**Replacement trials on a minibinder for the copper chaperone CopZ**

The most distinctive residue of this site is a histidine set between two cysteines, the pair through which CopZ, the target, holds copper. Around it lie a methionine, an arginine and two lysines, with a glycine and a tyrosine on a neighbouring loop. All structures and binding outcomes described here were computed, not measured.

Target sequence: MESTIKIEGMTCKHCQMRVEKTLSSLDGVEKVTVDLEKGLAHVQSNTSLNETILKEKIDDAGYKVISIE

Starting binder sequence: SREIRRALIRIFKKYDPEMAEHVKHMNPIVLEDMAVSFAVTYLKTGSKEAAAKFVANNPEEVLDIAEEYKDHKDYYLEILLNL

The two are predicted to dock like this:
């Protein structure tokens, strides 16, 4: 499964690293690839992602989920 | 965290102006990670320049150091603020 997450506030490589580690900690996540220029995180998972938990974790890390596709 | 942001801007303006610009808009949680890692690296190296370049160029290590020293966060933040 692949999800594309638009994240507001992810503006530099340190921000990217924190987001990558946060998303990688979610249950079922196998790979995270960030496009910093577009503010997108591409998540490959072996289960469907719980959007409520995902949004909560990203918010706790200090960023905001704009959309999940 | 305004104090931490100002301190990091002051430091990076001298050693890495591009990073100083990023710090102006950086998430406060990430700012604290950078501040702790800067202070830890500064105490080990004795060099503000070496610490600034390490922190700017090693985002994964910044997170690892901040986690390692999280129980002593206030100590390292105070060191940063007095530089």

The histidine is the target's His14, between Cys12 and Cys15. In the starting model, binder residues Met19, Met34 and Val62 lay against it. Binder Asn27 reached the loop at Gly62 and Tyr63, binder Asp33 formed a salt bridge with target Arg18, and binder Glu60 formed one with target Lys21. In each trial, replacements were made in the best binder so far, called the parent.

Trial 1. F54W, E60K, L63V and E67D were made together, and the combination likely made a far tighter binder than the parent. On helix 5, Glu60 had paired with target Lys21; Lys60 gave up that salt bridge but stayed against target Met17. Val63 kept the contacts of Leu63 with target Met17, Arg18 and Lys21. Glu67 had made no steady contact, whereas Asp67 formed salt bridges with target Arg18 and Lys21. Position 54, on helix 4, touched nothing on the target before or after. The new acidic contacts probably helped, since they met two basic residues, but the trial could not separate the four replacements. All four were carried forward.

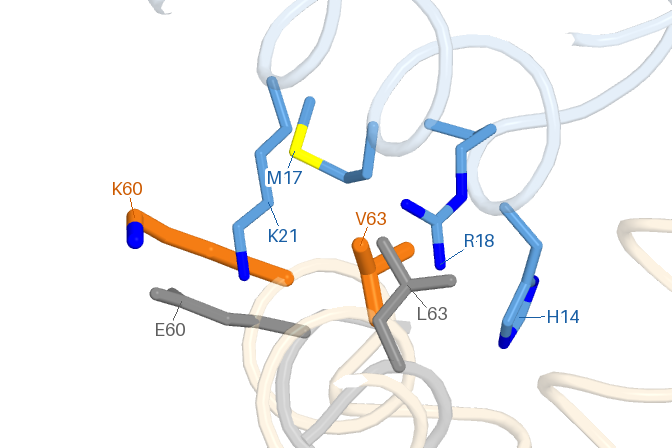
Close-up of L63V and E60K, with the old side chains in gray, the new ones in orange and target residues His14, Met17, Arg18 and Lys21 in blue. Dashes in these pictures mark polar contacts in a single prediction; the description keeps to bonds found in a majority of the models.

Trial 2. Model output for D33Y, a single replacement on helix 3, indicated severely impaired binding to the target. Asp33 had formed a salt bridge with target Arg18. With Tyr33, the modelled complex no longer settled into a dependable arrangement, so no new contact could be described. The likely reason is charge: a neutral tyrosine cannot form the salt bridge that aspartate offered to arginine. The parent was retained.

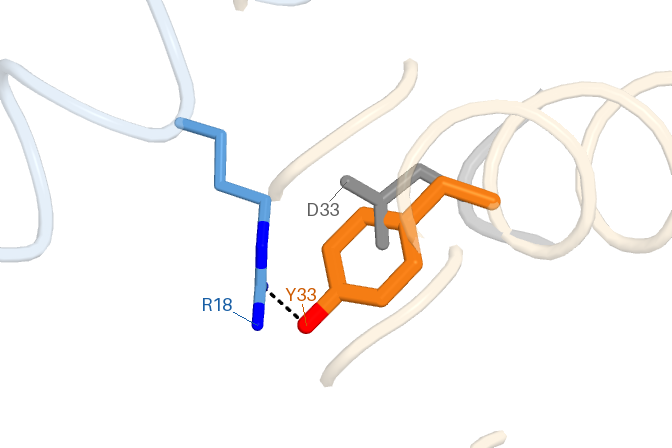
Close-up of D33Y beside target residue Arg18.

Trial 3. With M26S, N27Q and D64N in place together, the binder's engagement with the target was predicted to be about as good as before. In this parent, loop residue Met26 made only light contact with target Cys12 and Cys15, and Ser26 kept a light touch on Cys12. Asn27 had hydrogen-bonded to the backbone of target Ala61 and to Tyr63; Gln27 lost both bonds but rested against Gly62 and Tyr63. On helix 5, Asn64 exchanged the salt bridge of Asp64 with target Lys21 for a hydrogen bond. The retained packing and the substitute hydrogen bond may have offset the losses. With no clear gain, the parent stayed as it was.

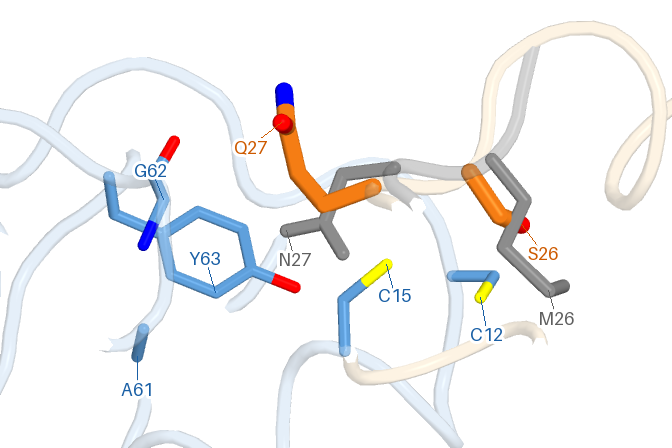
Close-up of N27Q and M26S, with target residues Cys12, Cys15, Ala61, Gly62 and Tyr63.

Trial 4. Predicted binding affinity following M34V, made alone on helix 3, turned out higher. Both Met34 and the smaller Val34 sat against target His14. Around the new side chain, binder Met26 gained contact with His14, Asn27 with target Gly62, and Val30 with target Tyr63. One inference is that the shorter valine left room for these neighbours to approach the target more closely. M34V joined the parent.

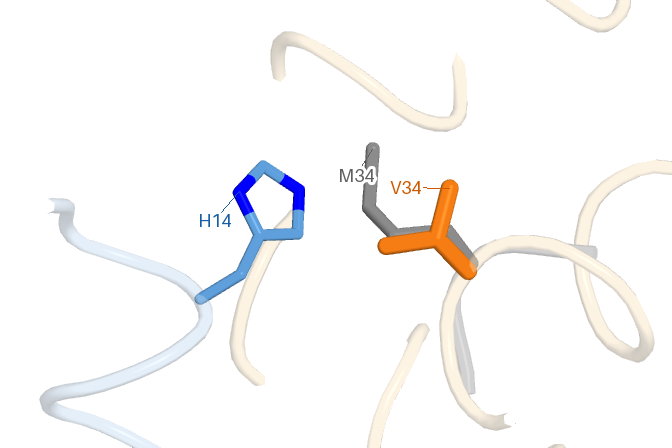
Close-up of M34V against target residue His14.

Trial 5. V55Y, A56D, V62Q and D64K, taken together, likely made a looser binder than the parent. Val55 had hydrogen-bonded to target His14 through its own backbone; Tyr55 still hydrogen-bonded to His14. Asp56 gained a salt bridge with target Lys13, and Gln62 added a hydrogen bond to its packing against His14. At position 64, however, the salt bridge with target Lys21 gave way to slight contact from Lys64, and Met19 and Met26 both left His14. Placing one lysine near another probably counted against the set, although the separate effects remained unresolved. None of the four was kept.

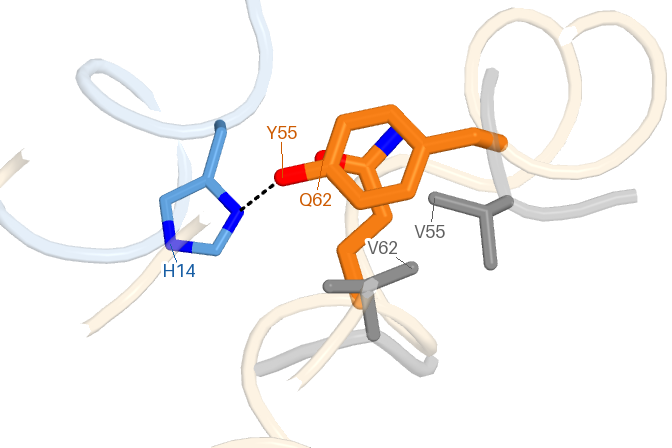
Close-up of V62Q and V55Y around target residue His14.

Trial 6. Model output for H22D, I29V and H72S in combination indicated improved binding to the target. On helix 2, Asp22 lay against target Cys12 just as His22 had. On helix 3, Val29 kept the contact of Ile29 with target Ala61. Position 72, in a loop, made no steady contact in either form. The contacts therefore did not explain the gain, nor did they show which replacement supplied it. All three entered the parent.

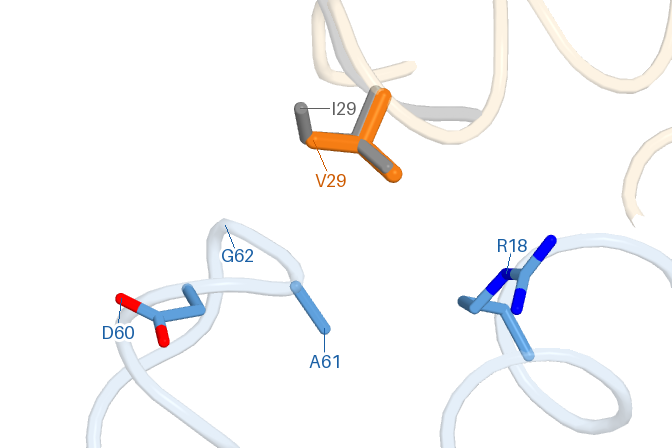
Close-up of I29V, with target residues Arg18, Asp60, Ala61 and Gly62.

Trial 7. If the binder took on N27K, V29L, V55Q and V63E together, its engagement with the target would likely be severely impaired. In the parent, Asn27 hydrogen-bonded to the backbone of target Ala61 and Gly62 and to Tyr63, Val29 touched Ala61, Val55 bonded to His14 through its backbone, and Val63 covered Met17, Arg18 and Lys21. The altered binder had no reliably predicted placement. Charged Glu63 was probably a poor substitute for a nonpolar side chain beside Met17, but the failure could not be assigned to it alone. The parent was unchanged.

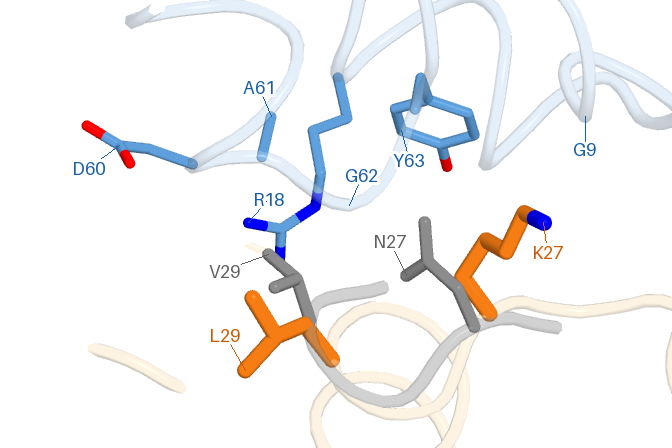
Close-up of N27K and V29L, with target residues Gly9, Arg18, Asp60, Ala61, Gly62 and Tyr63.

Trial 8. Predicted binding affinity following V29I, V30A and V63L turned out far lower. Ile29 still touched target Ala61, and Leu63 still covered target Met17, Arg18 and Lys21. The main change was on helix 3, where Val30 had reached His14, Cys15, Arg18 and Tyr63, while Ala30 made only slight contact with Tyr63. Asn27 also lost its hydrogen bond to the backbone of Ala61. Alanine was probably too small to fill the space valine had occupied, though three replacements were tested at once. The parent was kept.

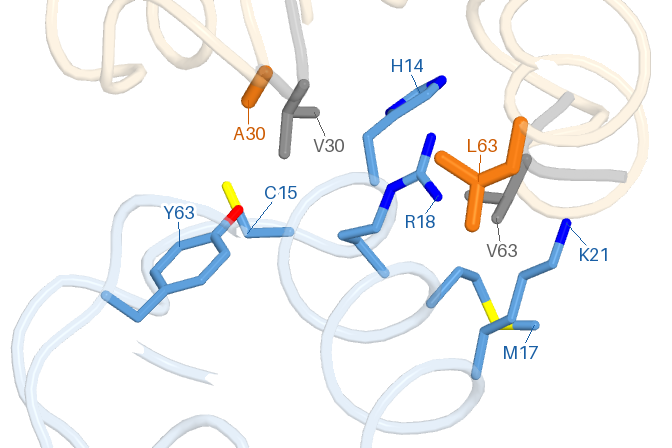
Close-up of V63L and V30A, with target residues His14, Cys15, Met17, Arg18, Lys21 and Tyr63.

Trial 9. D22P, N27Y and V34F together likely made a far looser binder than the parent. Asp22 had rested against target Cys12, Asn27 had held the loop from Ala61 to Tyr63, and Val34 had sat against His14. None of the replacements could be given trustworthy contacts, because the predicted complex was not well defined. Proline commonly disrupts helices, so Pro22 on helix 2 may have contributed; the two larger aromatic side chains could not be excluded. None was adopted.

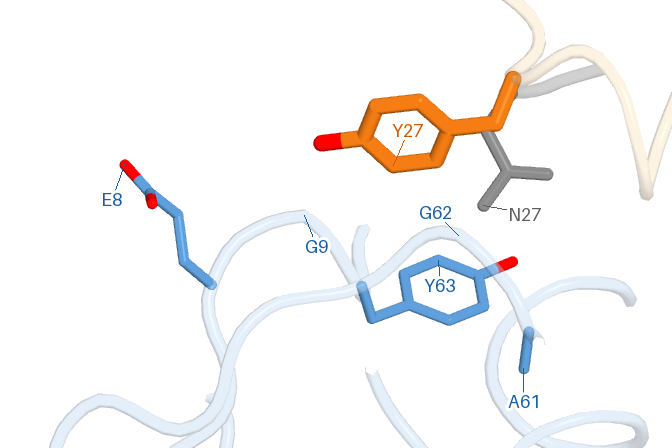
Close-up of N27Y, with target residues Glu8, Gly9, Ala61, Gly62 and Tyr63.

Trial 10. Model output for N27R, V63L and D67W indicated severely impaired binding to the target. Asn27 had supplied hydrogen bonds to the target loop, Val63 had packed near Met17, and Asp67 had formed salt bridges with Arg18 and Lys21. The new complex again lacked a dependable arrangement. Neutral Trp67 could not have preserved those salt bridges, which probably contributed, but Arg27 was introduced at the same time. The parent remained in place.

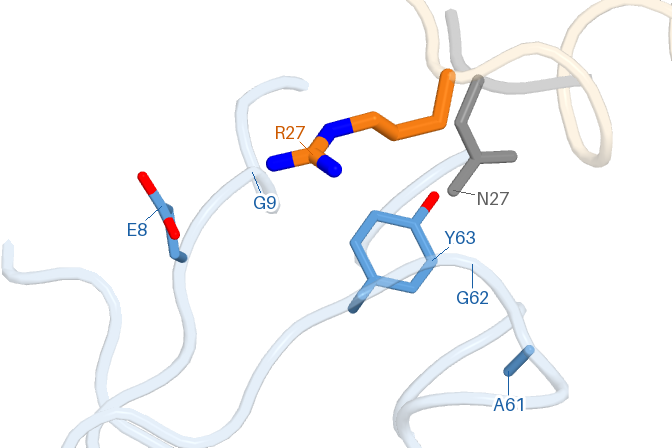
Close-up of N27R, with target residues Glu8, Gly9, Ala61, Gly62 and Tyr63.

Trial 11. With N27H as the only replacement, the binder's engagement with the target was predicted to be severely impaired. Asn27 had hydrogen-bonded to the backbone of target Ala61 and Gly62 and to Tyr63, while also packing against Gly62 and Tyr63. His27 kept only the contact with Gly62, and neighbouring Met26 lost Cys12 and His14. Gln27 in trial 3 had also lost hydrogen bonds but had stayed against Tyr63, so the wider loss of packing was probably the costlier change here. Asn27 was retained.

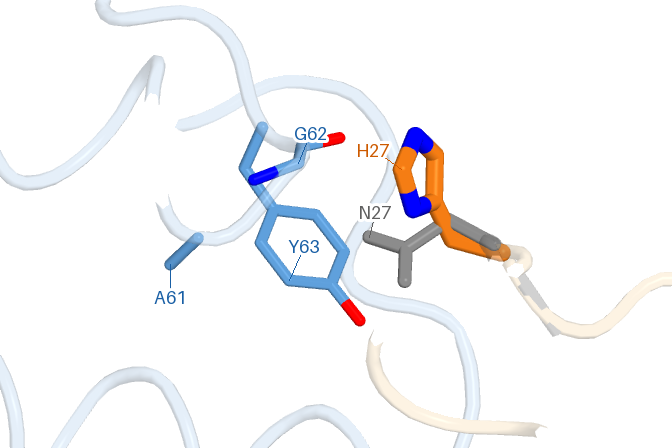
Close-up of N27H, with target residues Ala61, Gly62 and Tyr63.

Trial 12. Predicted binding affinity following H25Q, D64E and D67Q turned out far lower. On helix 2, the contact of His25 with target Thr11 became slight with Gln25. Glu64 lost the salt bridge that Asp64 had made with Lys21, despite carrying the same charge. Gln67 rested against Lys21 but no longer paired with it or with Arg18. Val29 gained contact with Arg18, which evidently did not compensate. Loss of charge pairing probably weakened the predicted interface, with the share of each replacement unknown. The parent stood.

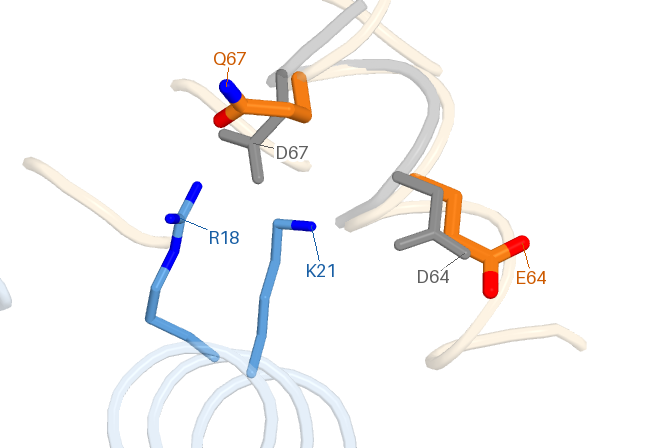
Close-up of D67Q and D64E beside target residues Arg18 and Lys21.

Trial 13. M19F, D22H, E68K and S72L together likely made a far looser binder than the parent. Phe19 remained against target His14, and His22 remained against target Cys12. Positions 68 and 72 had no steady target contact before or after. The recorded loss was indirect: Met26 no longer touched Cys12 or His14. Larger side chains at 19 and 22 may have disturbed that loop, but the contacts did not isolate a cause. All four were set aside.

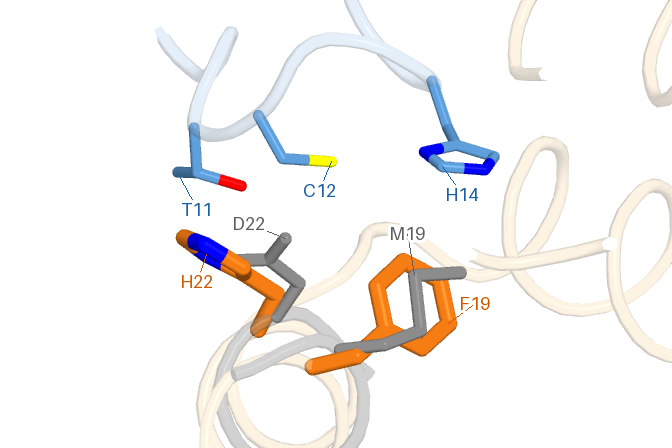
Close-up of D22H and M19F, with target residues Thr11, Cys12 and His14.

Trial 14. Model output for M26G, made alone, indicated impaired binding to the target. Met26 had covered target Cys12 and His14, while Gly26 made no steady contact. Val30 also withdrew from Arg18 and Tyr63. Glycine has no side chain with which to replace the nonpolar methionine, a likely reason for the decline. Ser26 in trial 3 had cost little overall, but Met26 made only light contact in that earlier parent. Met26 was kept.

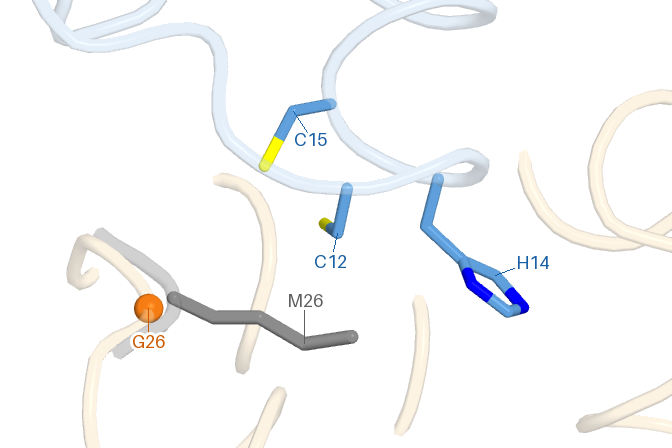
Close-up of M26G, with target residues Cys12, His14 and Cys15.

Trial 15. If the binder took on M19K, V34T and D64Q, its engagement with the target would likely be severely impaired. Met19 and Val34 had both lain against target His14, and Asp64 had paired with Lys21. No new contacts could be assigned, since the placement of the altered binder was uncertain. Exchanging nonpolar Met19 for charged lysine probably suited the packing around His14 poorly, but the other two replacements may have mattered as much. The parent was unchanged.

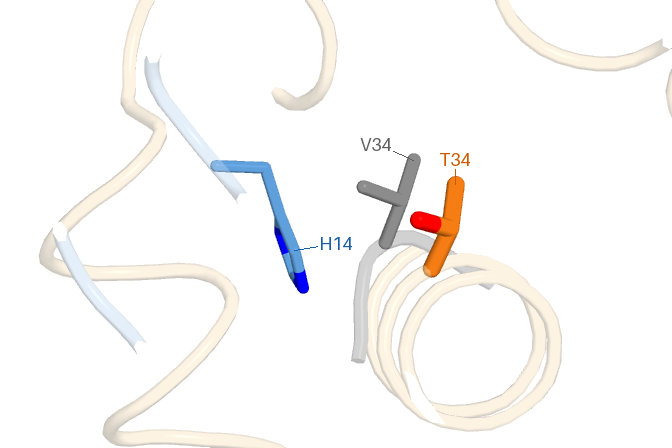
Close-up of V34T beside target residue His14.

Trial 16. Predicted binding affinity following D22Y, a single replacement, turned out lower. Tyr22 still rested against target Cys12, as Asp22 had. Nearby, however, Met26 lost Cys12 and His14, and Asn27 lost its packing against Gly62. The bulk of tyrosine probably disturbed these neighbours. Asp22 was retained.

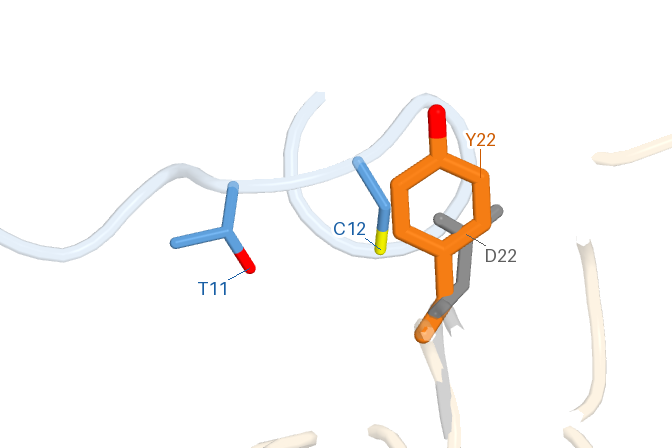
Close-up of D22Y, with target residues Thr11 and Cys12.

The best binder overall was the parent established in trial 6. It combined F54W, E60K, L63V, E67D, M34V, H22D, I29V and H72S, and was predicted to bind far better than the starting binder.

Final binder sequence: SREIRRALIRIFKKYDPEMAEDVKHMNPVVLEDVAVSFAVTYLKTGSKEAAAKWVANNPKEVVDIADEYKDSKDYYLEILLNL

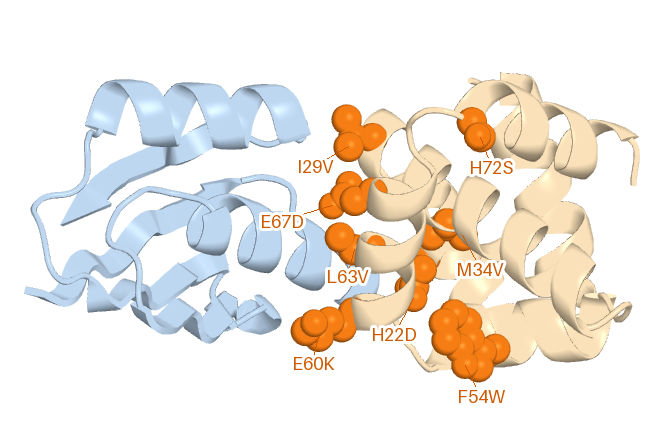
The whole final complex, with the target in pale blue, the binder in pale orange and the side chains that differ from the start shown as orange spheres.

For this target, the predictions favored a compact, mostly nonpolar surface around His14, flanked by acidic side chains facing Arg18 and Lys21. Binder position 34 favored valine over methionine when tested alone; phenylalanine and threonine appeared only in failed combinations. Methionine suited position 26, where glycine alone was worse. Met19 and Val30 also belonged to this surface, although their replacements were never tested singly. Position 63 accepted leucine or valine with the same contacts.

Asp33 had the clearest support among the acidic positions, since D33Y failed alone. Asp64 and Asp67 also appeared valuable, but their evidence came from combinations, and D64N was tolerated in one of them. At the target loop from Ala61 to Tyr63, Asn27 was favored for its hydrogen bonds and close packing. Histidine there was much worse alone, lysine, arginine and tyrosine failed in company, and glutamine was tolerated in one combination. Near Cys12, Asp22 was favored over tyrosine.

The predictions therefore advised against removing the acidic partners of Arg18 and Lys21, emptying position 26, or placing bulky side chains at position 22. They also advised caution with any change at position 27.